# Editing a minibinder against a SiaC family protein

The binder in this study covered a mostly helical surface on a SiaC family regulatory phosphoprotein domain-containing protein from unclassified Bacteroidota. The surface combined a patch of nonpolar side chains with many acidic ones along its edges.

Target sequence, possibly one domain of the protein: MENLIYKSTKSTPDINLDATNNLIEISGQSYPEDSTTFYQPVFSWIKEYLTQATSKVNVKFKLVYLNTSSSKCVMTILDMLEDAHAEGKEIVVNWHYDSENDAALESGEDFREDLDLNFNLVED

Starting minibinder, 64 residues: QISKVEARWLHRIAKRLSSGEHENDPISRKDLEEIARLYYEYRGIRGPMPGDDLFEALLREAEQ

Structure prediction before any mutation:
């Protein structure tokens, strides 16, 4: 399947979805006017990728800021990953944050709290 | 009907409300409308949830 690559804007993150290297990467900040519309291609890609994935899936988040609607979209992605993990897929999520960004650390802690995933908080 | 993601999202919002973080990062009108719809759907299907008082206060304020 083809890679999905979005270059960041002021209001939207960098997206790098790479099936060959088993990489799902989302970084930057996210407050698009319509989060569901922005993330819909990301959801579709991840759903298709997870049906085919046979190797370890490497997921990286480095999110400086998320608005309320974007946090729902991130949770949707994590739910798909958790479901795939429950089906036996090997998935590692690395949530990166800068040491001075308390909000990013807290967001990662909050997302991890109720997930059954290998979810690591990684200080940069 | 309320999905697992929607329920988790509501619980996350309740946590942010209890900490006061929303005071420095206000919730948009569009998001408030979605929260109201999902919160009352949750209450109808699953009954009380943690943070009911916080949701009631948030949504009452939004009606003003």
């Amino acid at each position: 399947m083809e890679n999905l690559i979005y270059k960041s804007t002021k209001s939207t993150p960098d997206i790098n979805l790479d099936a060959t290297n088993n990489l799902i990467e989302i970084s930057g900040q996210s407050y698009p006017e319509d989060s569901t519309t922005f993330y819909q291609p990301v959801f579709s890609w991840i759903k298709e990728y997870l049906t085919q994935a046979t190797s370890k899936v490497n997921v990286k988040f480095k999110l400086v800021y998320l608005n309320t609607s974007s946090s729902k979209c991130v949770m949707t992605i994590l739910d798909m990953l958790e479901d795939a993990h429950a089906e036996g897929k090997e998935i590692v999520v690395n949530w990166h944050y800068d040491s001075e960004n308390d909000a990013a650390l807290e967001s990662g802690e909050d997302f991890r709290e109720d997930l059954d995933l290998n979810f690591n908080l990684v200080e940069d | 009907q309320i999905s697992k993601v929607e329920a988790r999202w509501l619980h996350r919002i309740a946590k942010r409300l209890s900490s006061g973080e929303h005071e420095n990062d206000p919730i948009s009108r569009k998001d408030l409308e979605e929260i109201a719809r999902l919160y009352y759907e949750y209450r109808g299907i699953r009954g009380p949830m943690p943070g009911d008082d916080l949701f009631e206060a948030l949504l009452r304020e939004a009606e003003q």

All structures and binding changes here came from a computer model judging predicted interfaces, and none was measured.

The binder's first helix ran across target M75 and F111, with basic side chains reaching toward target D79, E82, D83, D110 and E113. A loop and the second helix met target Y65, T68, S69 and K72. Each mutant was built from, and compared with, the working design, meaning the best one so far. Edits always refer to the binder.

## R8F

The R8F mutant ranked far lower than the starting design. In the first helix, R8 had formed a salt bridge with target E82 and a hydrogen bond to the backbone of target D114. Phenylalanine can make neither, which may explain why the mutant could not be placed reliably on the target. The edit was dropped.

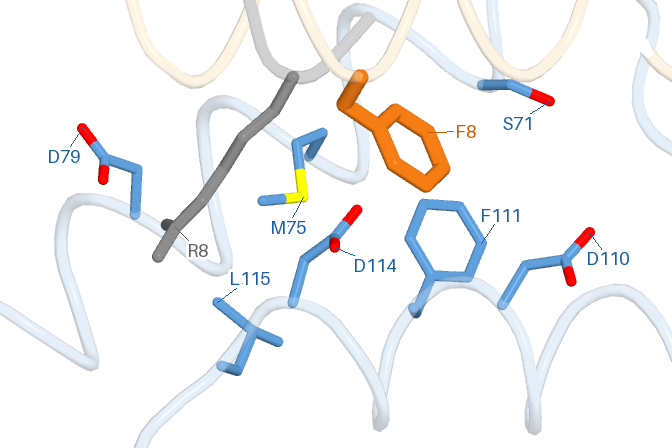
R8F near target M75, D79, F111 and D114, with the old side chain in gray, the new one in orange and target residues in blue. In every panel, a dashed line is a polar contact in that particular model; some don't hold up in repeat predictions, and the text doesn't count them.

## E21K

E21K left predicted affinity essentially unchanged. The loop residue E21 had sat near target E106, a like charge, whereas lysine packed against E106 and paired with it. Binder R12 also gained contact with target S71. An exposed salt bridge competes with water and may be worth little, so the attractive geometry need not have added much. E21 stayed.

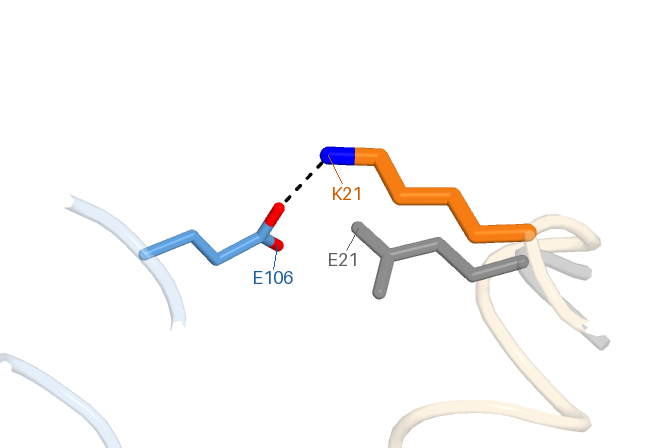
E21K beside target E106.

## I27D and L38Q

Together, I27D and L38Q had a strongly negative predicted effect. I27, in the loop, had only grazed target T68, as L38 in the second helix had grazed target K72. With both made polar, no dependable binding pose emerged. Such light contacts hardly explain the loss; one or both residues may have supported the binder's own fold. Neither edit was kept.

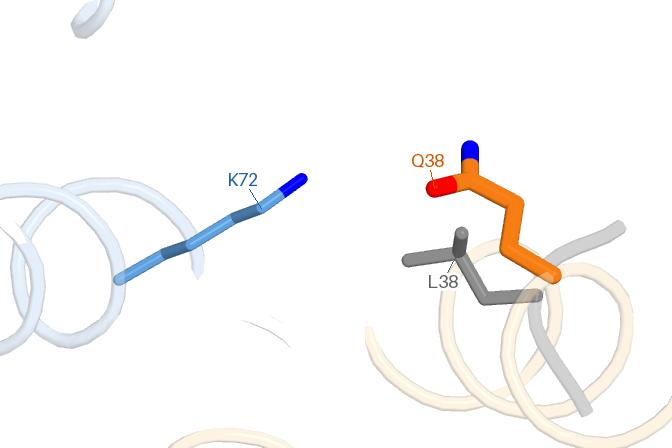
L38Q near target K72, with the mutant overlaid on the earlier design's pose.

## D31Q

Predicted affinity was much lower with D31Q. From the second helix, D31 had packed against target T68 and S69 and hydrogen-bonded to the S69 backbone. Glutamine still hydrogen-bonded to S69, but the backbone bond and the packing were gone, and a new contact between binder R12 and target S71 did not compensate. The short, charged aspartate probably fitted this spot more closely, and it was retained.

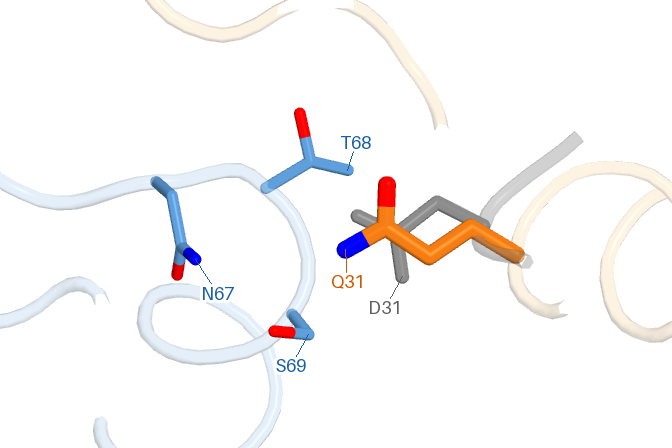
D31Q next to target N67, T68 and S69.

## R8L

R8L also ranked far below the working design, and its pose was uncertain. Leucine, like phenylalanine, offered nothing to replace arginine's bonds to target E82 and the D114 backbone. The similar results for aliphatic and aromatic side chains suggested that the missing polar group mattered more than shape. R8 remained.

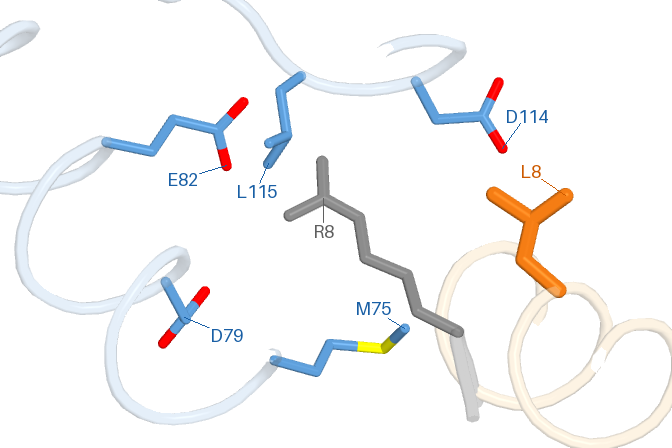
R8L among target M75, D79, E82, D114 and L115, with the mutant overlaid on the earlier design's pose.

## R12K and K15M

The mutant carrying R12K and K15M had much lower predicted affinity. In the first helix, R12 had packed on target M75 and F111 and hydrogen-bonded to S107. Lysine kept M75 and gained a salt bridge to target D110, but lost F111 and S107. K15 had packed against target D110 and paired with D110 and E113, while methionine made no lasting contact. Binder E21 also left the vicinity of target E106. Either thinner packing or the lost charge could have been responsible, and both edits were discarded.

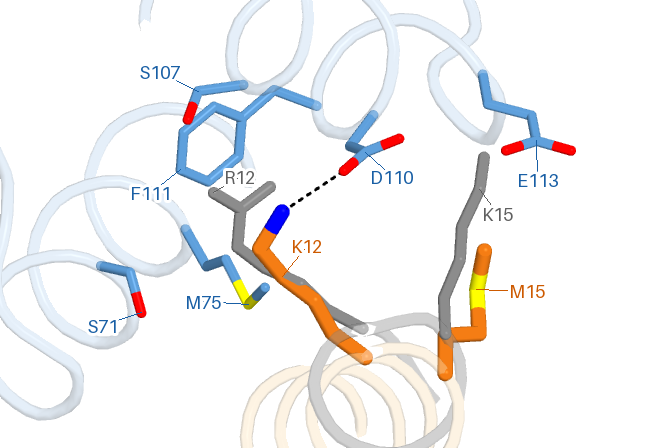
R12K and K15M facing target M75, S107, D110, F111 and E113.

## E34R and L38E

For E34R with L38E, the predicted effect was large and negative. Both lay in the second helix near target K72, which formed a salt bridge with binder E34 and lightly touched L38. The mutant had no trustworthy pose. Arginine would be expected to repel K72, and glutamate at 38 may have disturbed nonpolar packing, but their shares could not be separated. The working design stood.

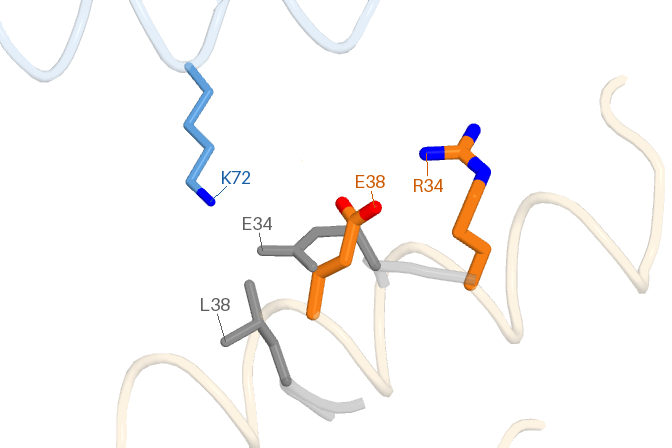
E34R and L38E near target K72, with the mutant overlaid on the earlier design's pose.

## K4R and R8F

Combining K4R with R8F gave a mutant that ranked much lower. In the first helix, K4 had paired with target D79, E82 and D83; arginine kept only D79 and packed on M75. F8 packed against target S71, M75, D110 and F111 in place of R8's polar bonds.

The whole pose shifted. Binder V5 reached target K72, and W9 lost its hydrogen bond to target S71. R12 traded its packing on target M75 and F111 for bonds to S71 and D110. The ring's new contacts apparently could not repay what the rearrangement cost, and neither edit was adopted.

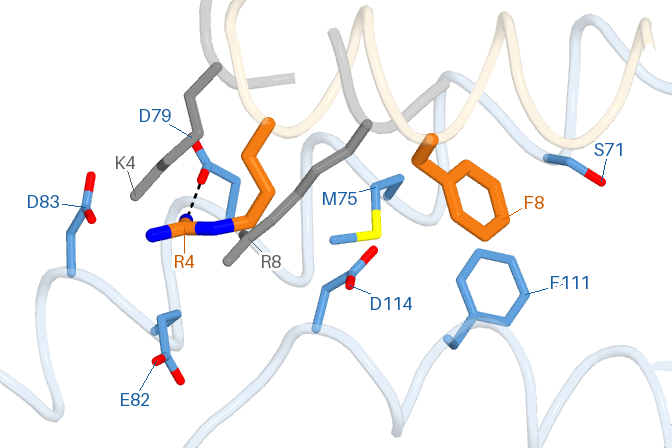
K4R and R8F with target M75, D79, E82, D83, F111 and D114.

## R12Y

With R12Y, predicted affinity was higher. Tyrosine preserved arginine's packing on target M75 and F111 and its hydrogen bond to S107, and added packing against S71 and D110. Nearby, binder R16 gained salt bridges to target E106 and D110, while K15 lost its bridge to D110. Binder I27 settled against target T68.

A broad ring probably filled this partly nonpolar site better than arginine or the slimmer lysine. The mutant became the working design.

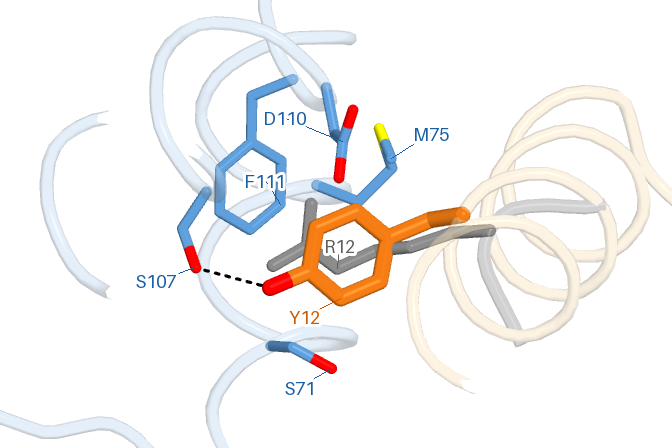
R12Y against target S71, M75, S107, D110 and F111.

## Q1G

The predicted effect of Q1G was neutral. Neither glutamine nor glycine at the binder's N-terminus held a steady contact with the target, which was consistent with the result. A new contact between binder E21 and target A103 made no evident difference, and Q1 stayed.

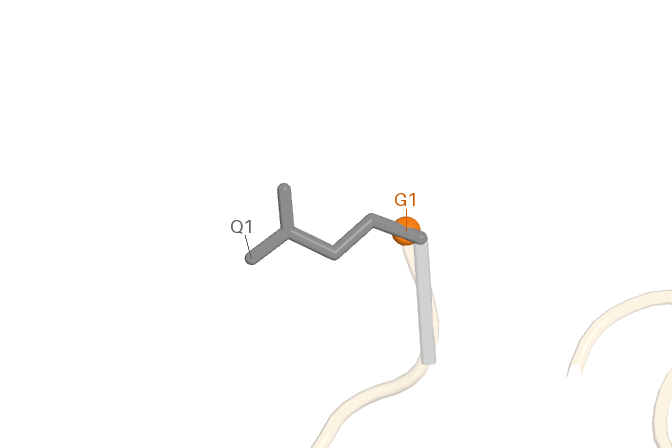
Q1G, with no target residue close enough to be drawn.

## K4V and Y12E

K4V plus Y12E ranked far lower than the working design. Valine gave up K4's salt bridges to target D79, E82 and D83 and only brushed D79. Of the tyrosine's contacts, glutamate kept just M75, and it brought a negative charge close to target D110. Binder K15 stopped packing on D110, though K30 paired with target D34. Both edits made the helix less complementary in charge to an acidic surface, so either could have contributed. They were set aside.

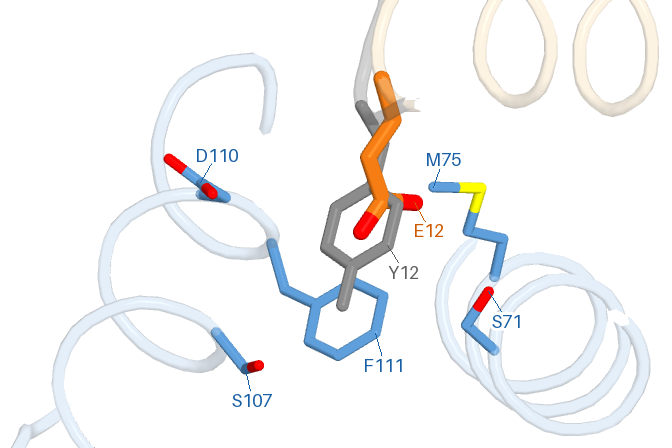
Y12E near target S71, M75, S107, D110 and F111.

## L38Q

On its own, L38Q had a strongly negative predicted effect, and the mutant could not be positioned with confidence. This showed that the edit could do great harm without I27D. Leucine's slight touch on target K72 did not account for that; a role in holding the binder's helices together was plausible but unproven. L38 was kept.

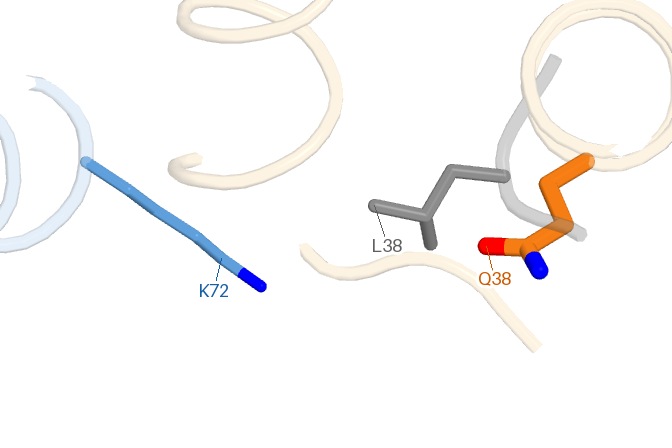
L38Q beside target K72.

## G51A

Predicted affinity was far lower for G51A. This loop position had no stable target contact as either residue. Elsewhere, binder W9 gained packing on target M75, I13 on target T68, and K15 regained its salt bridge to target D110, so the contacts did not explain the outcome. Glycine allows backbone angles that alanine resists, and the loop may have needed them. G51 remained.

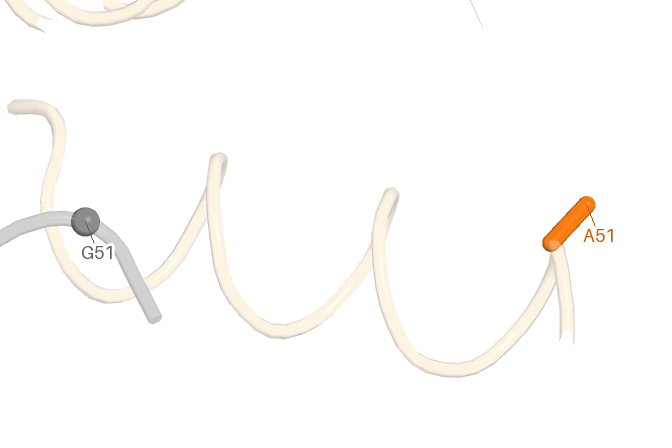
G51A, with the old binder overlaid on the new pose and no target residue close enough to be drawn.

## R8Y and D31Y

The R8Y and D31Y mutant ranked much lower. In the working design, R8 packed on target M75 besides bonding to E82 and the D114 backbone, while D31 nestled against target T68 and S69 and bonded to the S69 backbone. With tyrosine at both sites, no convincing pose was found. That agreed with the earlier replacements at each position, though the blame could not be divided. Both edits were dropped.

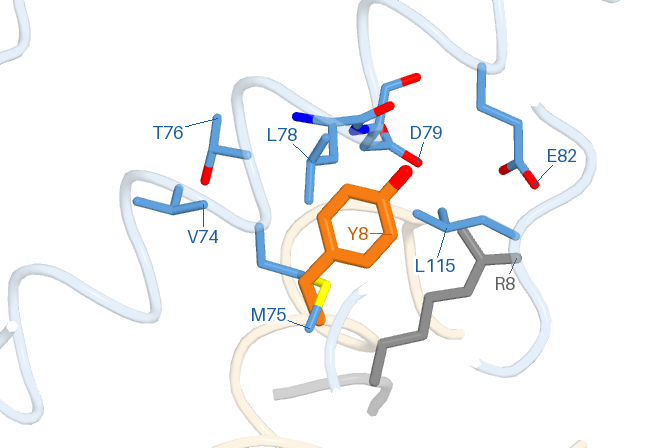
R8Y near target M75, D79, E82 and L115, with the mutant overlaid on the earlier design's pose.

## S19R and N24R

S19R and N24R together had a positive predicted effect. Neither original residue had made a steady target contact. From the end of the first helix, R19 formed salt bridges with target E106 and D110, while R24 in the loop still made no lasting contact. Binder R16 gave up its bridge to E106, and Y12 its hydrogen bond to target S107.

R19 offered the more visible explanation, but R24 also added positive charge near an acidic target, and neither was tested alone. Both were carried into the new working design.

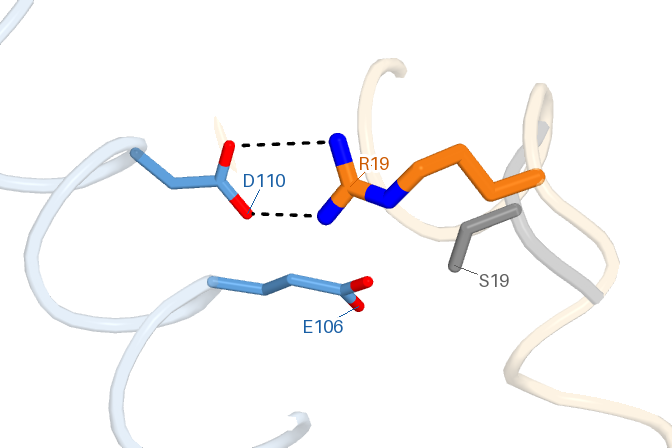
S19R with target E106 and D110.

## H11R and L38V

The mutant with H11R and L38V ranked lower. H11, in the first helix, had no persistent target contact, whereas arginine paired with target D114. Valine at 38 skimmed target K72 as leucine had. Binder I13 gained packing on target T68, but D31 lost both its packing and its backbone hydrogen bond at target S69. The smaller valine may have shifted the second helix, although the paired edits left that uncertain. Neither was kept.

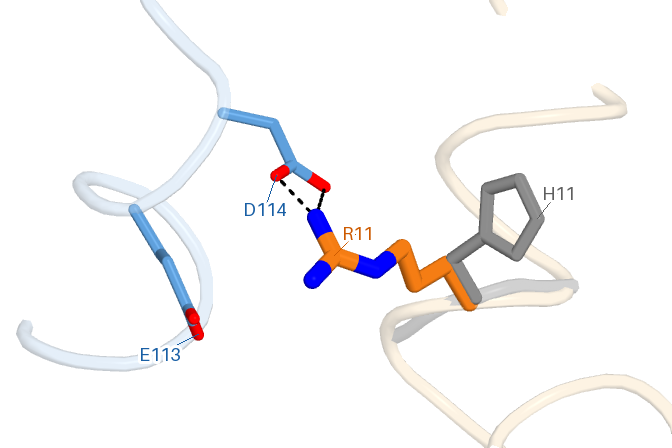
H11R near target E113 and D114.

## The final design

The best design carried R12Y, S19R and N24R. It ranked far higher than the start, and its interface was predicted with confidence.

Final sequence: QISKVEARWLHYIAKRLSRGEHERDPISRKDLEEIARLYYEYRGIRGPMPGDDLFEALLREAEQ

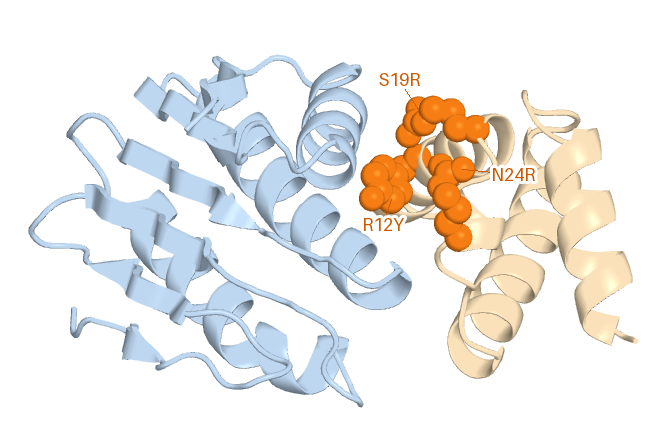
The whole final complex, with the target in pale blue, the binder in pale orange and side chains that differ from the start as orange spheres.

## What this target wants from a binder

The predictions favored a first helix with a packed center and basic edges. At the center, binder Y12 laid an aromatic ring against target S71, M75, D110 and F111. Binder V5 and W9, never edited, covered the neighboring surface from target T68 to D79. At one edge, binder K4 and R8 engaged the acidic cluster of target D79, E82 and D83, with R8 also bonding to the D114 backbone. At the other, binder K15 and R19 met target E106, D110 and E113. The case for arginine at 8 was the clearest of these, since the other basic positions were changed only in pairs.

Beyond that helix, the predictions favored a short aspartate at binder position 31 against target T68 and S69. The best design also kept binder D25 on target Y65, I27 on target T68 and E34 opposite target K72. Leucine at 38 and glycine at 51 were preferred despite little or no target contact, perhaps because they maintained the binder's shape.

The predictions argued against uncharged replacements for R8, longer side chains at 31, polar ones at 38 and, less directly, an acid at 12. They also gave no reason to pursue a new salt bridge for its own sake: the one at position 21 brought no gain, and the one at 11 came in a mutant with lower predicted affinity.